Side-chain changes in an antibody Fv against a histone methyltransferase

The starting design was an antibody Fv directed at the H3 lysine-36 specific histone-lysine N-methyltransferase of Nilaparvata lugens, possibly a single domain of it. All structures and changes in binding described here were predicted, not measured.

Target sequence: MRRLAEMEVDREPPVLPPPPPVDIVGNLMWGRLGKQPYWPAMVAVDEDGLYFKQKITENGVLRRQFYVEWLADGRRSWVGATYLAPFERPENPTPEGLRNTLREWVLNHRKSKESLKALKIPRRLQGKIDAAIEEALELQDNFH

Starting design: VH: EVQLVESGGGLVQPGGSLRLSCAASGFTFSNYVMSWVRQAPGKGLEWVSVIFISDNTYYADSVKGRFTISRHNSKNTLYLQMNSLRAEDTAVYYCARSRRIKTVWGQGTTVTVSS VL: DIVMTQSPSFLSASVGDRVTITCRASQGIRGFVAWYQQKPGKAPKLLIYAADKLQSGVPSRFSGSGSGTEFTLTISSLQPEDFATYYCQQTFPTPPLTFGQGTKLEIK

The two are predicted to dock like this:
């Protein structure tokens, strides 16, 4: 790096925010991988005990990821925060009520064509996501 | 009304193979996570394997590479293929319909690995 | 792996006694704990889920409590049919899902 290009730089390096506390492990979220549908997920720990990671890219963008287990599916993934949505308790605690709270949240906070399309469940997955949603409702009823 | 009935246990020599089956009824089998749990004589419960609705699987380290869990959804049947059996695999094997909160158990089938 | 340690390993008590069994987790697991009763020659039966929720059909003399690392199963007035071995299980989202070593309860 040339010295002249840096002569006007007198700044401290960016400070990463503190990580979320470990007591989020076991919390529910909605998540998606790429263009796949939103699916219920639970924050988990990987083989090294990590549930969260973050970094600041060379462009100064904060990237945050959570380790999750997809309910009923059982696979685990590092998922970027932009692909996650809160798992809010609906006023009507039914599968439809839960999906409606997700739909409203996505419409208000993401609005991208990909996130809106991810609200739709292919017919062949409907039974599987219903199983995952039933487990998520049981967990939500028993853990606050 | 939920029933899980294990079968296929028996006496087998070390190094041998055995296939356990679990017949399920009273629920939509393809929509549930299924597990095998075992209990050696006079010992506690040990989780063995799980198969998720996506057919994703996990194994205890003690059986990884030797045991294979599988399911046949149209037959409502869960399987455990056990290869390279050892004396320490001697146990009652339970089929379970697994949830993190609630689990339904079968009656168990006995596997004895002995010369 | 999360280690679940039960105490005591053996317990002898009289009908009518209050009995407490303790399970300690090697790390915090919130309320992700289940308790099972197992009678000789039978499969385990779920008693308590989510640390303190009573399973349907289980007598109200059974109760669970705790969070974090320490959990208890209590039988408020011991009955003759409560002779069994009791297991705790952690259900935390960190496989494998491990069991305590068991507590054998004998009735005088």
């Amino acid at each position: 790096m040339r010295r002249l290009a840096e002569m006007e730089v007198d700044r401290e390096p960016p400070v990463l925010p503190p990580p979320p506390p470990v007591d989020i492990v076991g919390n529910l979220m909605w998540g998606r991988l790429g263009k796949q549908p939103y699916w219920p997920a639970m924050v988990a720990v990987d083989e090294d005990g990590l549930y969260f990671k973050q970094k600041i890219t060379e462009n100064g963008v904060l990237r945050r990821q959570f380790y999750v287990e997809w309910l009923a599916d059982g696979r685990r993934s590092w998922v970027g925060a932009t692909y996650l949505a809160p798992f809010e308790r609906p006023e009507n605690p039914t599968p439809e009520g839960l999906r409606n709270t997700l739909r409203e949240w996505v419409l208000n906070h993401r609005k991208s064509k990909e996130s809106l399309k991810a609200l739709k469940i292919p017919r062949r997955l409907q039974g599987k996501i219903d199983a995952a949603i039933e487990e998520a409702l049981e967990l939500q009823d028993n853990f606050h | 009304e939920v029933q899980l009935v294990e079968s296929g246990g028996g006496l087998v020599q070390p190094g041998g193979s055995l296939r356990l089956s679990c017949a399920a009824s009273g629920f939509t089998f393809s929509n549930y996570v299924m597990s095998w749990v075992r209990q050696a004589p006079g010992k506690g419960l040990e989780w063995v394997s799980v198969i998720f609705i996506s057919d994703n699987t996990y194994y205890a380290d003690s059986v990884k590479g030797r045991f294979t869990i599988s399911r046949h959804n149209s037959k409502n049947t869960l399987y455990l293929q056990m290869n390279s059996l050892r004396a320490e695999d001697t146990a009652v094997y339970y089929c379970a319909r697994s949830r993190r909160i609630k689990t339904v158990w079968g009656q168990g089938t006995t596997v004895t690995v002995s010369s | 792996d999360i280690v679940m340690t039960q105490s005591p390993s053996f317990l002898s008590a009289s009908v009518g006694d209050r009995v407490t069994i303790t399970c300690r987790a090697s790390q915090g697991i919130r309320g992700f704990v289940a308790w099972y009763q197992q009678k000789p020659g039978k499969a385990p039966k779920l008693l308590i889920y989510a640390a303190d929720k009573l399973q349907s059909g289980v007598p109200s003399r059974f109760s669970g409590s705790g969070s974090g690392t320490e959990f208890t199963l209590t039988i408020s007035s011991l009955q003759p049919e409560d002779f069994a071995t009791y297991y705790c299980q952690q259900t935390f989202p960190t496989p494998p899902l491990t069991f305590g070593q068991g507590t054998k309860l004998e009735i005088k």

Residues are numbered sequentially along each chain. CDR-H3 faced an acidic patch, where VH Arg99 and Arg100 formed salt bridges with target Glu138 and Glu69, respectively. VH Ile101 and VL Phe32 covered a hydrophobic surface comprising target Met42, Leu139 and Phe143. CDR-H2 ran along target Ala72 to Arg76, while CDR-L3 lay against target Val25, Met42, Ala44, Val45 and Arg76. Each mutant was made from, and compared with, the best design so far, called the incumbent.

Mutant 1. In the prediction, VL Gly31Asn appeared to be neutral. This CDR-L1 glycine had only grazed target Phe143, whereas asparagine rested against it. Elsewhere, a hydrogen bond to the backbone of target Asp73 passed from VH Ser54 to VH Asn56. The rearrangement brought no net benefit, and the starting design remained the incumbent.

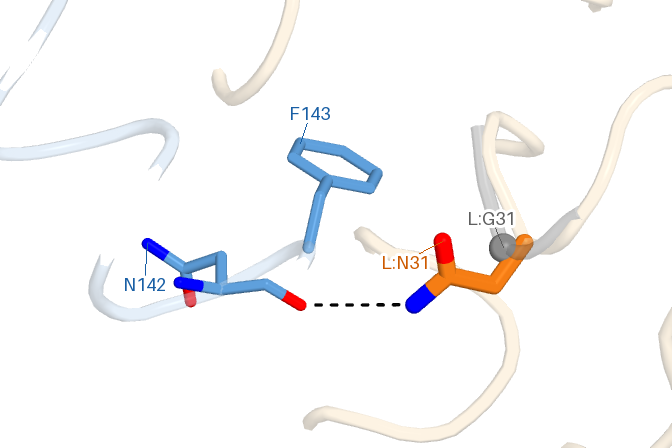
VL Gly31Asn is shown near target Asn142 and Phe143, with the old side chain gray, the new one orange and target residues blue. Dashes in these pictures mark polar contacts in a single prediction; some don't hold up in repeat predictions, and the text doesn't count them.

Mutant 2. Modelling estimated that VL Tyr49Leu diminished binding. The framework tyrosine had lain against target Asn142, which leucine scarcely reached. A flat ring may have suited that polar amide better than a branched aliphatic group did. VL Arg30 picked up a contact with target Asp23, but tyrosine was retained.

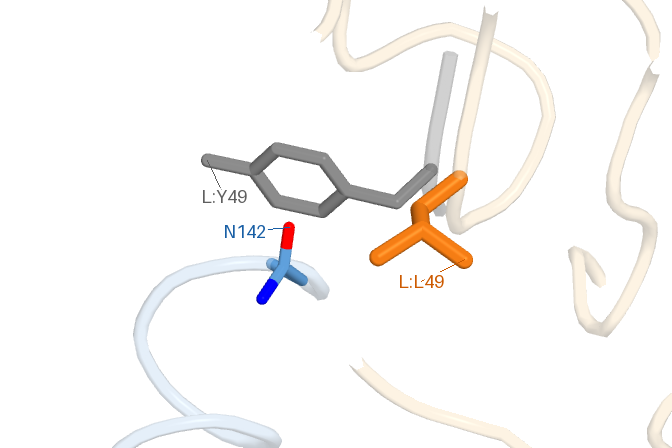
VL Tyr49Leu is shown beside target Asn142.

Mutant 3. Following VL Pro93Ala, predicted binding was enhanced. The CDR-L3 proline had sat against target Met42 and Ala44, while alanine only brushed target Glu69 and Arg76. However, VL Arg30 gained packing and a hydrogen bond at the backbone of target Gly26, and the bond to target Asp73 switched partners as in mutant 1. Removing the rigid ring may have let the loops settle differently. This mutant became the incumbent.

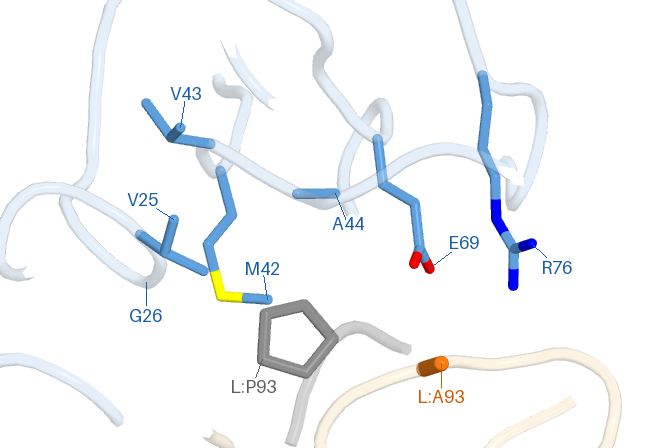
VL Pro93Ala is shown with target Gly26, Met42, Ala44, Glu69 and Arg76.

Mutant 4. VL Lys53Arg left computed binding essentially unchanged. In CDR-L2, arginine preserved the lysine's contact with target Asn142 and added a hydrogen bond to its backbone. Such a bond may merely replace one made with water. The change was not kept.

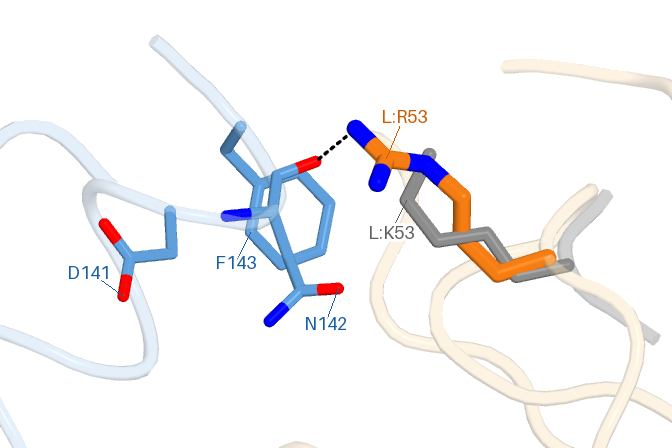
VL Lys53Arg is shown near target Asp141, Asn142 and Phe143.

Mutant 5. According to the calculation, VH Arg100Thr severely compromised binding. In the incumbent, this CDR-H3 arginine lay across target Met42 and Leu139 and formed salt bridges with target Glu69 and Glu135. Threonine, short and uncharged, made only a glancing contact with target Glu138. VH Arg99 left that glutamate for the two vacated ones, apparently without making up the loss, and the mutant was discarded.

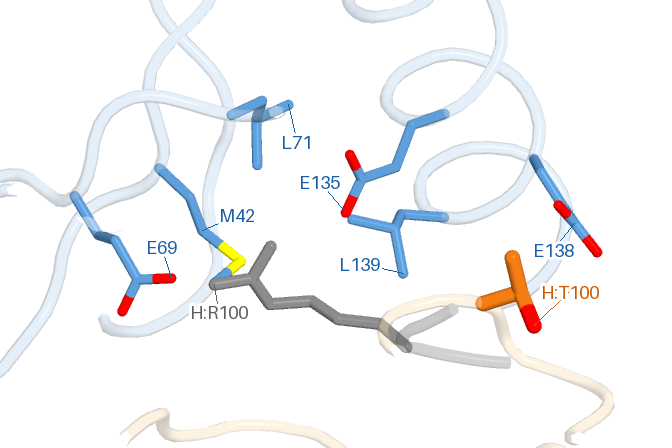
VH Arg100Thr is shown among target Met42, Glu69, Glu135, Glu138 and Leu139.

Mutant 6. The model estimated that VH Asn31Ser did not appreciably change binding. The CDR-H1 asparagine had leaned on target Ala131, which the smaller serine hardly met, while VH Tyr58 gained contact with target Gly74. The lost packing seemed either minor or offset, and the incumbent stood.

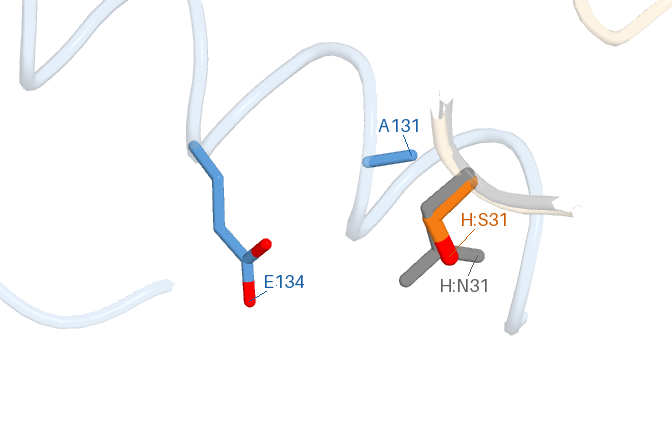
VH Asn31Ser is shown beside target Ala131 and Glu134.

Mutant 7. Following VH Arg100Glu, predicted binding was greatly reduced. The complex could not be modelled reliably, so no new contacts could be assigned. Glutamate would have forfeited the arginine's salt bridges to target Glu69 and Glu135 and probably repelled both. Together with the threonine result, this suggested a need for a long, positive side chain, and arginine stayed.

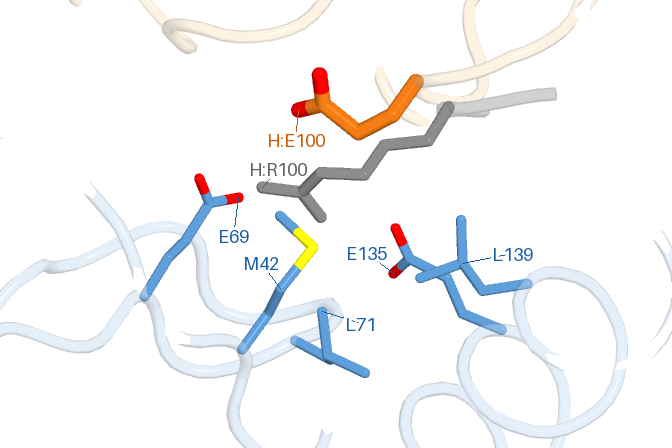
VH Arg100Glu is shown with target Met42, Glu69, Leu71, Glu135 and Leu139.

Mutant 8. VH Arg99Ile weakened modelled binding. This CDR-H3 arginine had stretched along target Glu135 and paired with target Glu138, but isoleucine found no lasting partner, probably because a nonpolar group was ill suited to the acidic helix. VH Lys102 took over the salt bridge, yet VH Val33, VH Ile101 and VL Phe32 all lost some packing. The change was dropped.

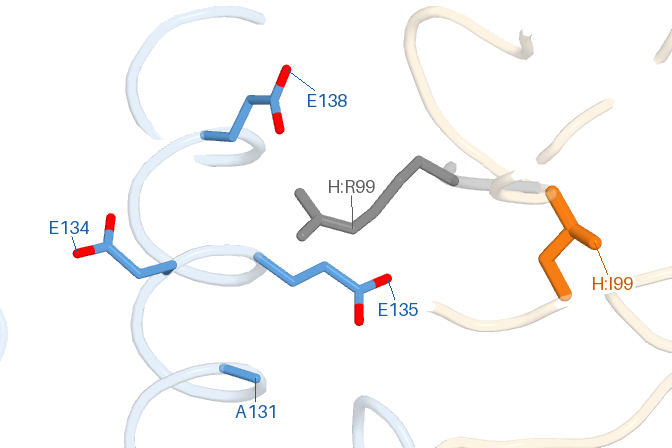
VH Arg99Ile is shown near target Ala131, Glu134, Glu135 and Glu138.

Mutant 9. As computed, VL Gln27Glu appeared to be neutral. The CDR-L1 glutamine had only skimmed target Val45, and glutamate held no stable contact. A negative charge seemed tolerable at this edge of the interface, though it was not carried forward.

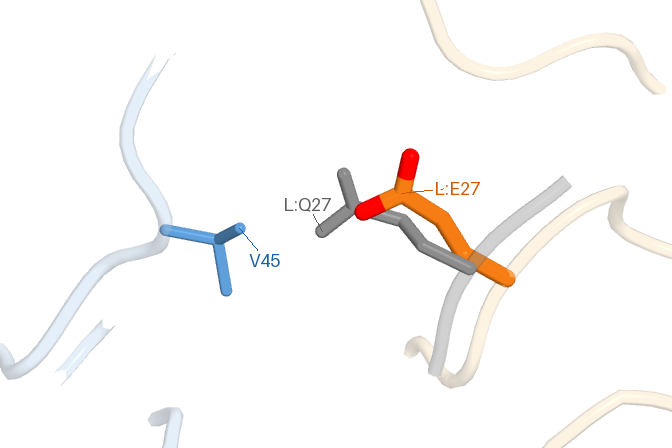
VL Gln27Glu is shown beside target Val45.

Mutant 10. VH Tyr58Ser was estimated to make little difference to binding. This CDR-H2 tyrosine had hydrogen-bonded to target Gly74 in the starting design, but in the incumbent it only lightly touched target Gly74 and Arg75. Serine made no persistent contact, so there had apparently been little left to lose. Tyrosine remained.

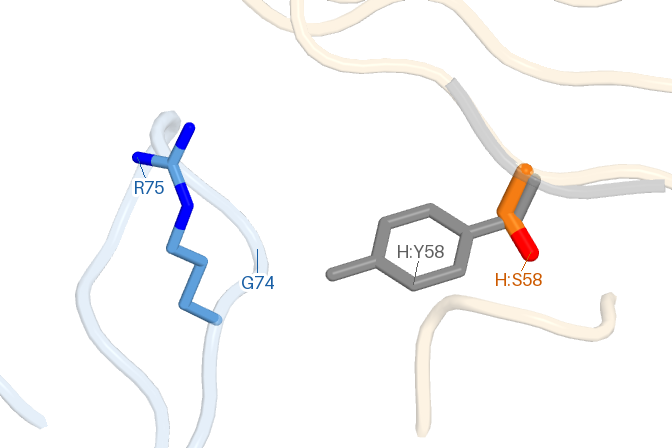
VH Tyr58Ser is shown near target Gly74 and Arg75.

Mutant 11. Following VL Gly31Leu, expected binding was much the same. Like asparagine earlier, leucine turned the glycine's faint contact with target Phe143 into closer packing. Neither polar nor hydrophobic bulk had paid off here, and glycine was retained.

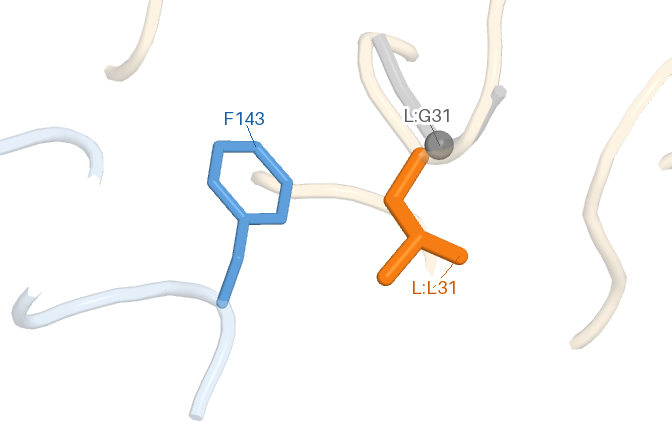
VL Gly31Leu is shown beside target Phe143.

Mutant 12. VH Arg99Lys weakened predicted binding. Lysine preserved the salt bridge with target Glu138 but lost the arginine's packing against target Glu135. Isoleucine had lost that packing too, suggesting that arginine's reach and broad guanidinium group mattered beyond charge alone. The incumbent held.

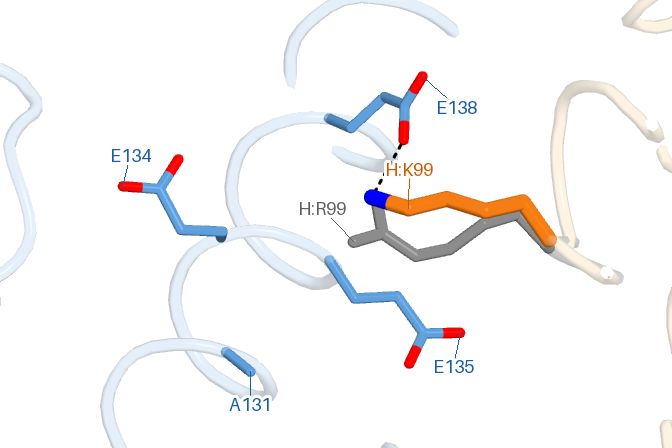
VH Arg99Lys is shown with target Ala131, Glu134, Glu135 and Glu138.

Mutant 13. In the model, VH Val33Pro appeared to boost binding. The CDR-H1 valine had rested on target Ala72, which proline only grazed. Hydrogen bonds from VH Ser54 to target Asp73 and from VL Arg30 to target Gly26 also disappeared. The contacts therefore did not explain the gain, although proline may have stiffened the loop in a useful shape. This mutant became the incumbent, with VL Ala93 still in place.

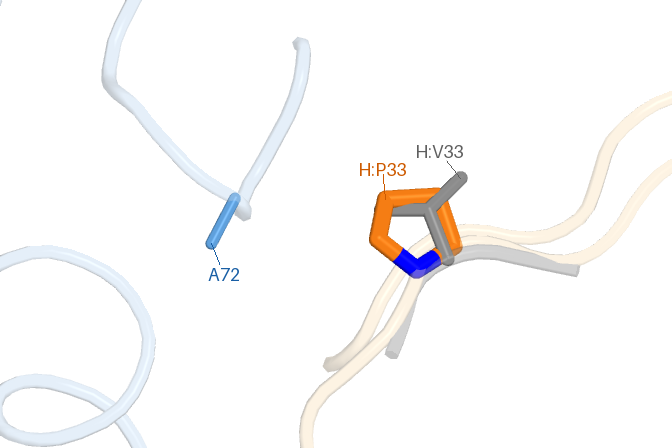
VH Val33Pro is shown beside target Ala72.

Mutant 14. The calculation indicated that VH Asn56Ser diminished binding. The CDR-H2 asparagine had hydrogen-bonded to the backbone of target Asp73 and had both bonded to and leaned on target Arg75. Serine kept only a marginal contact with the latter. Although polar, it was probably too short to span the gap, so asparagine stayed.

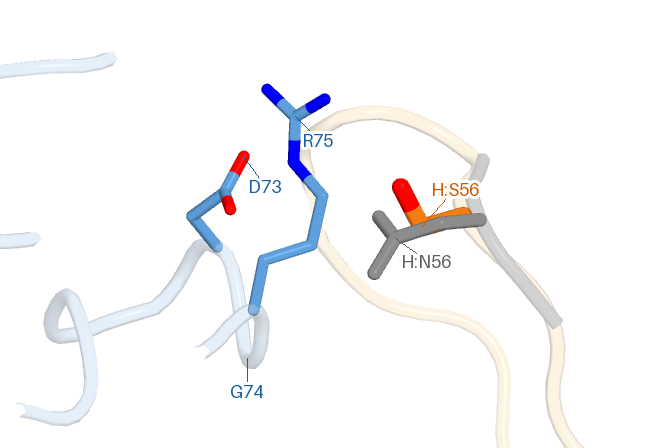
VH Asn56Ser is shown near target Asp73, Gly74 and Arg75.

Mutant 15. Following VL Tyr49His, computed binding was essentially unaltered. By then the tyrosine only brushed target Asn142, whereas histidine hydrogen-bonded to it. CDR-H1 contacts shifted toward target Gly127 and Lys128, and VH Arg100 lost its salt bridge with target Glu135. Set beside leucine, which was tried in an earlier incumbent, the result was consistent with a preference for a polar ring. Histidine was not adopted.

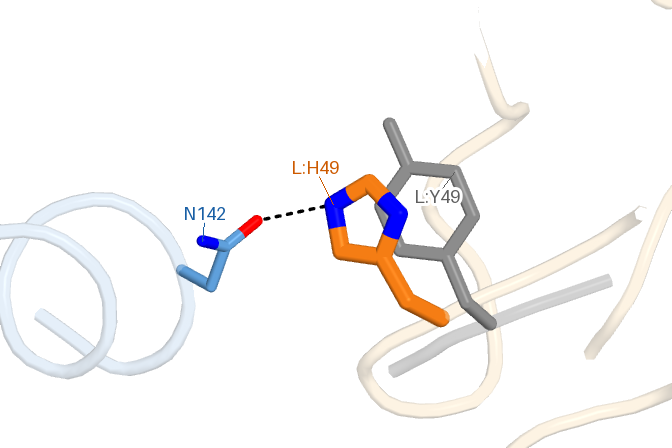
VL Tyr49His is shown beside target Asn142.

Mutant 16. VL Pro95Arg strengthened predicted binding. The CDR-L3 proline had scarcely reached target Arg76. Arginine packed against that residue, hydrogen-bonded to it through its own backbone, and also bonded to the backbone of target Gly74. These gains apparently outweighed both the closeness of two positive charges and a lost hydrogen bond between VH Asn56 and target Arg75. The change was kept.

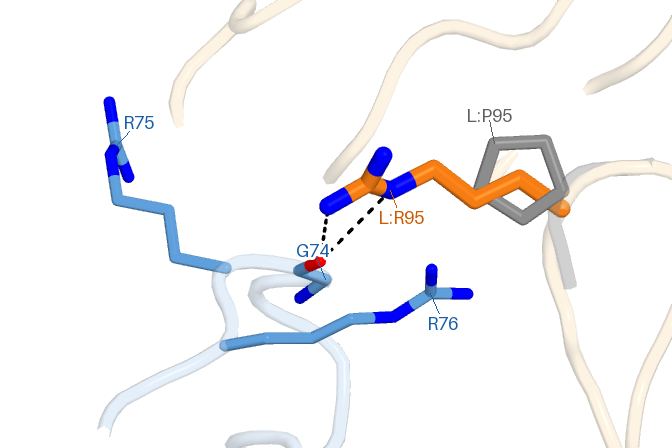
VL Pro95Arg is shown with target Gly74, Arg75 and Arg76.

The best design overall thus combined VH Val33Pro, VL Pro93Ala and VL Pro95Arg. It was predicted to bind far better than the starting design, and its interface was modelled with confidence.

Final design: VH: EVQLVESGGGLVQPGGSLRLSCAASGFTFSNYPMSWVRQAPGKGLEWVSVIFISDNTYYADSVKGRFTISRHNSKNTLYLQMNSLRAEDTAVYYCARSRRIKTVWGQGTTVTVSS VL: DIVMTQSPSFLSASVGDRVTITCRASQGIRGFVAWYQQKPGKAPKLLIYAADKLQSGVPSRFSGSGSGTEFTLTISSLQPEDFATYYCQQTFATRPLTFGQGTKLEIK

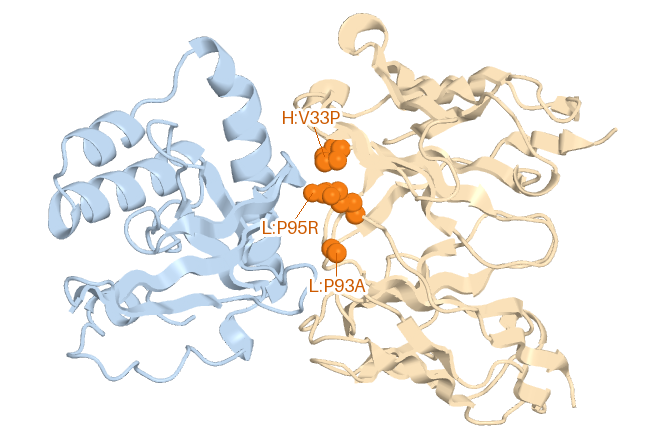
The final complex is shown with the target pale blue, the binder pale orange and the side chains that differ from the start as orange spheres.

For this target, the predictions favored above all two arginines in CDR-H3. VH Arg100 joined salt bridges at target Glu69 and Glu135 to packing against target Met42 and Leu139, while VH Arg99 engaged target Glu135 and Glu138. Hydrophobic VH Ile101, VL Phe32 and VL Phe92 covered the neighboring nonpolar surface, although they were never varied. Along target Asp73 to Arg76, the preference was for side chains long enough to donate hydrogen bonds to the backbone, namely asparagine at VH 56 and arginine at VL 95. Alanine at VL 93 and proline at VH 33 were also favored, perhaps for their effects on loop shape.

The predictions argued against a short or acidic residue at VH 100, isoleucine or even lysine at VH 99, serine at VH 56, and leucine in place of the ring at VL 49. Extra contacts from VL 31 or VL 53 to target Phe143 and Asn142 were tolerated but offered no expected gain.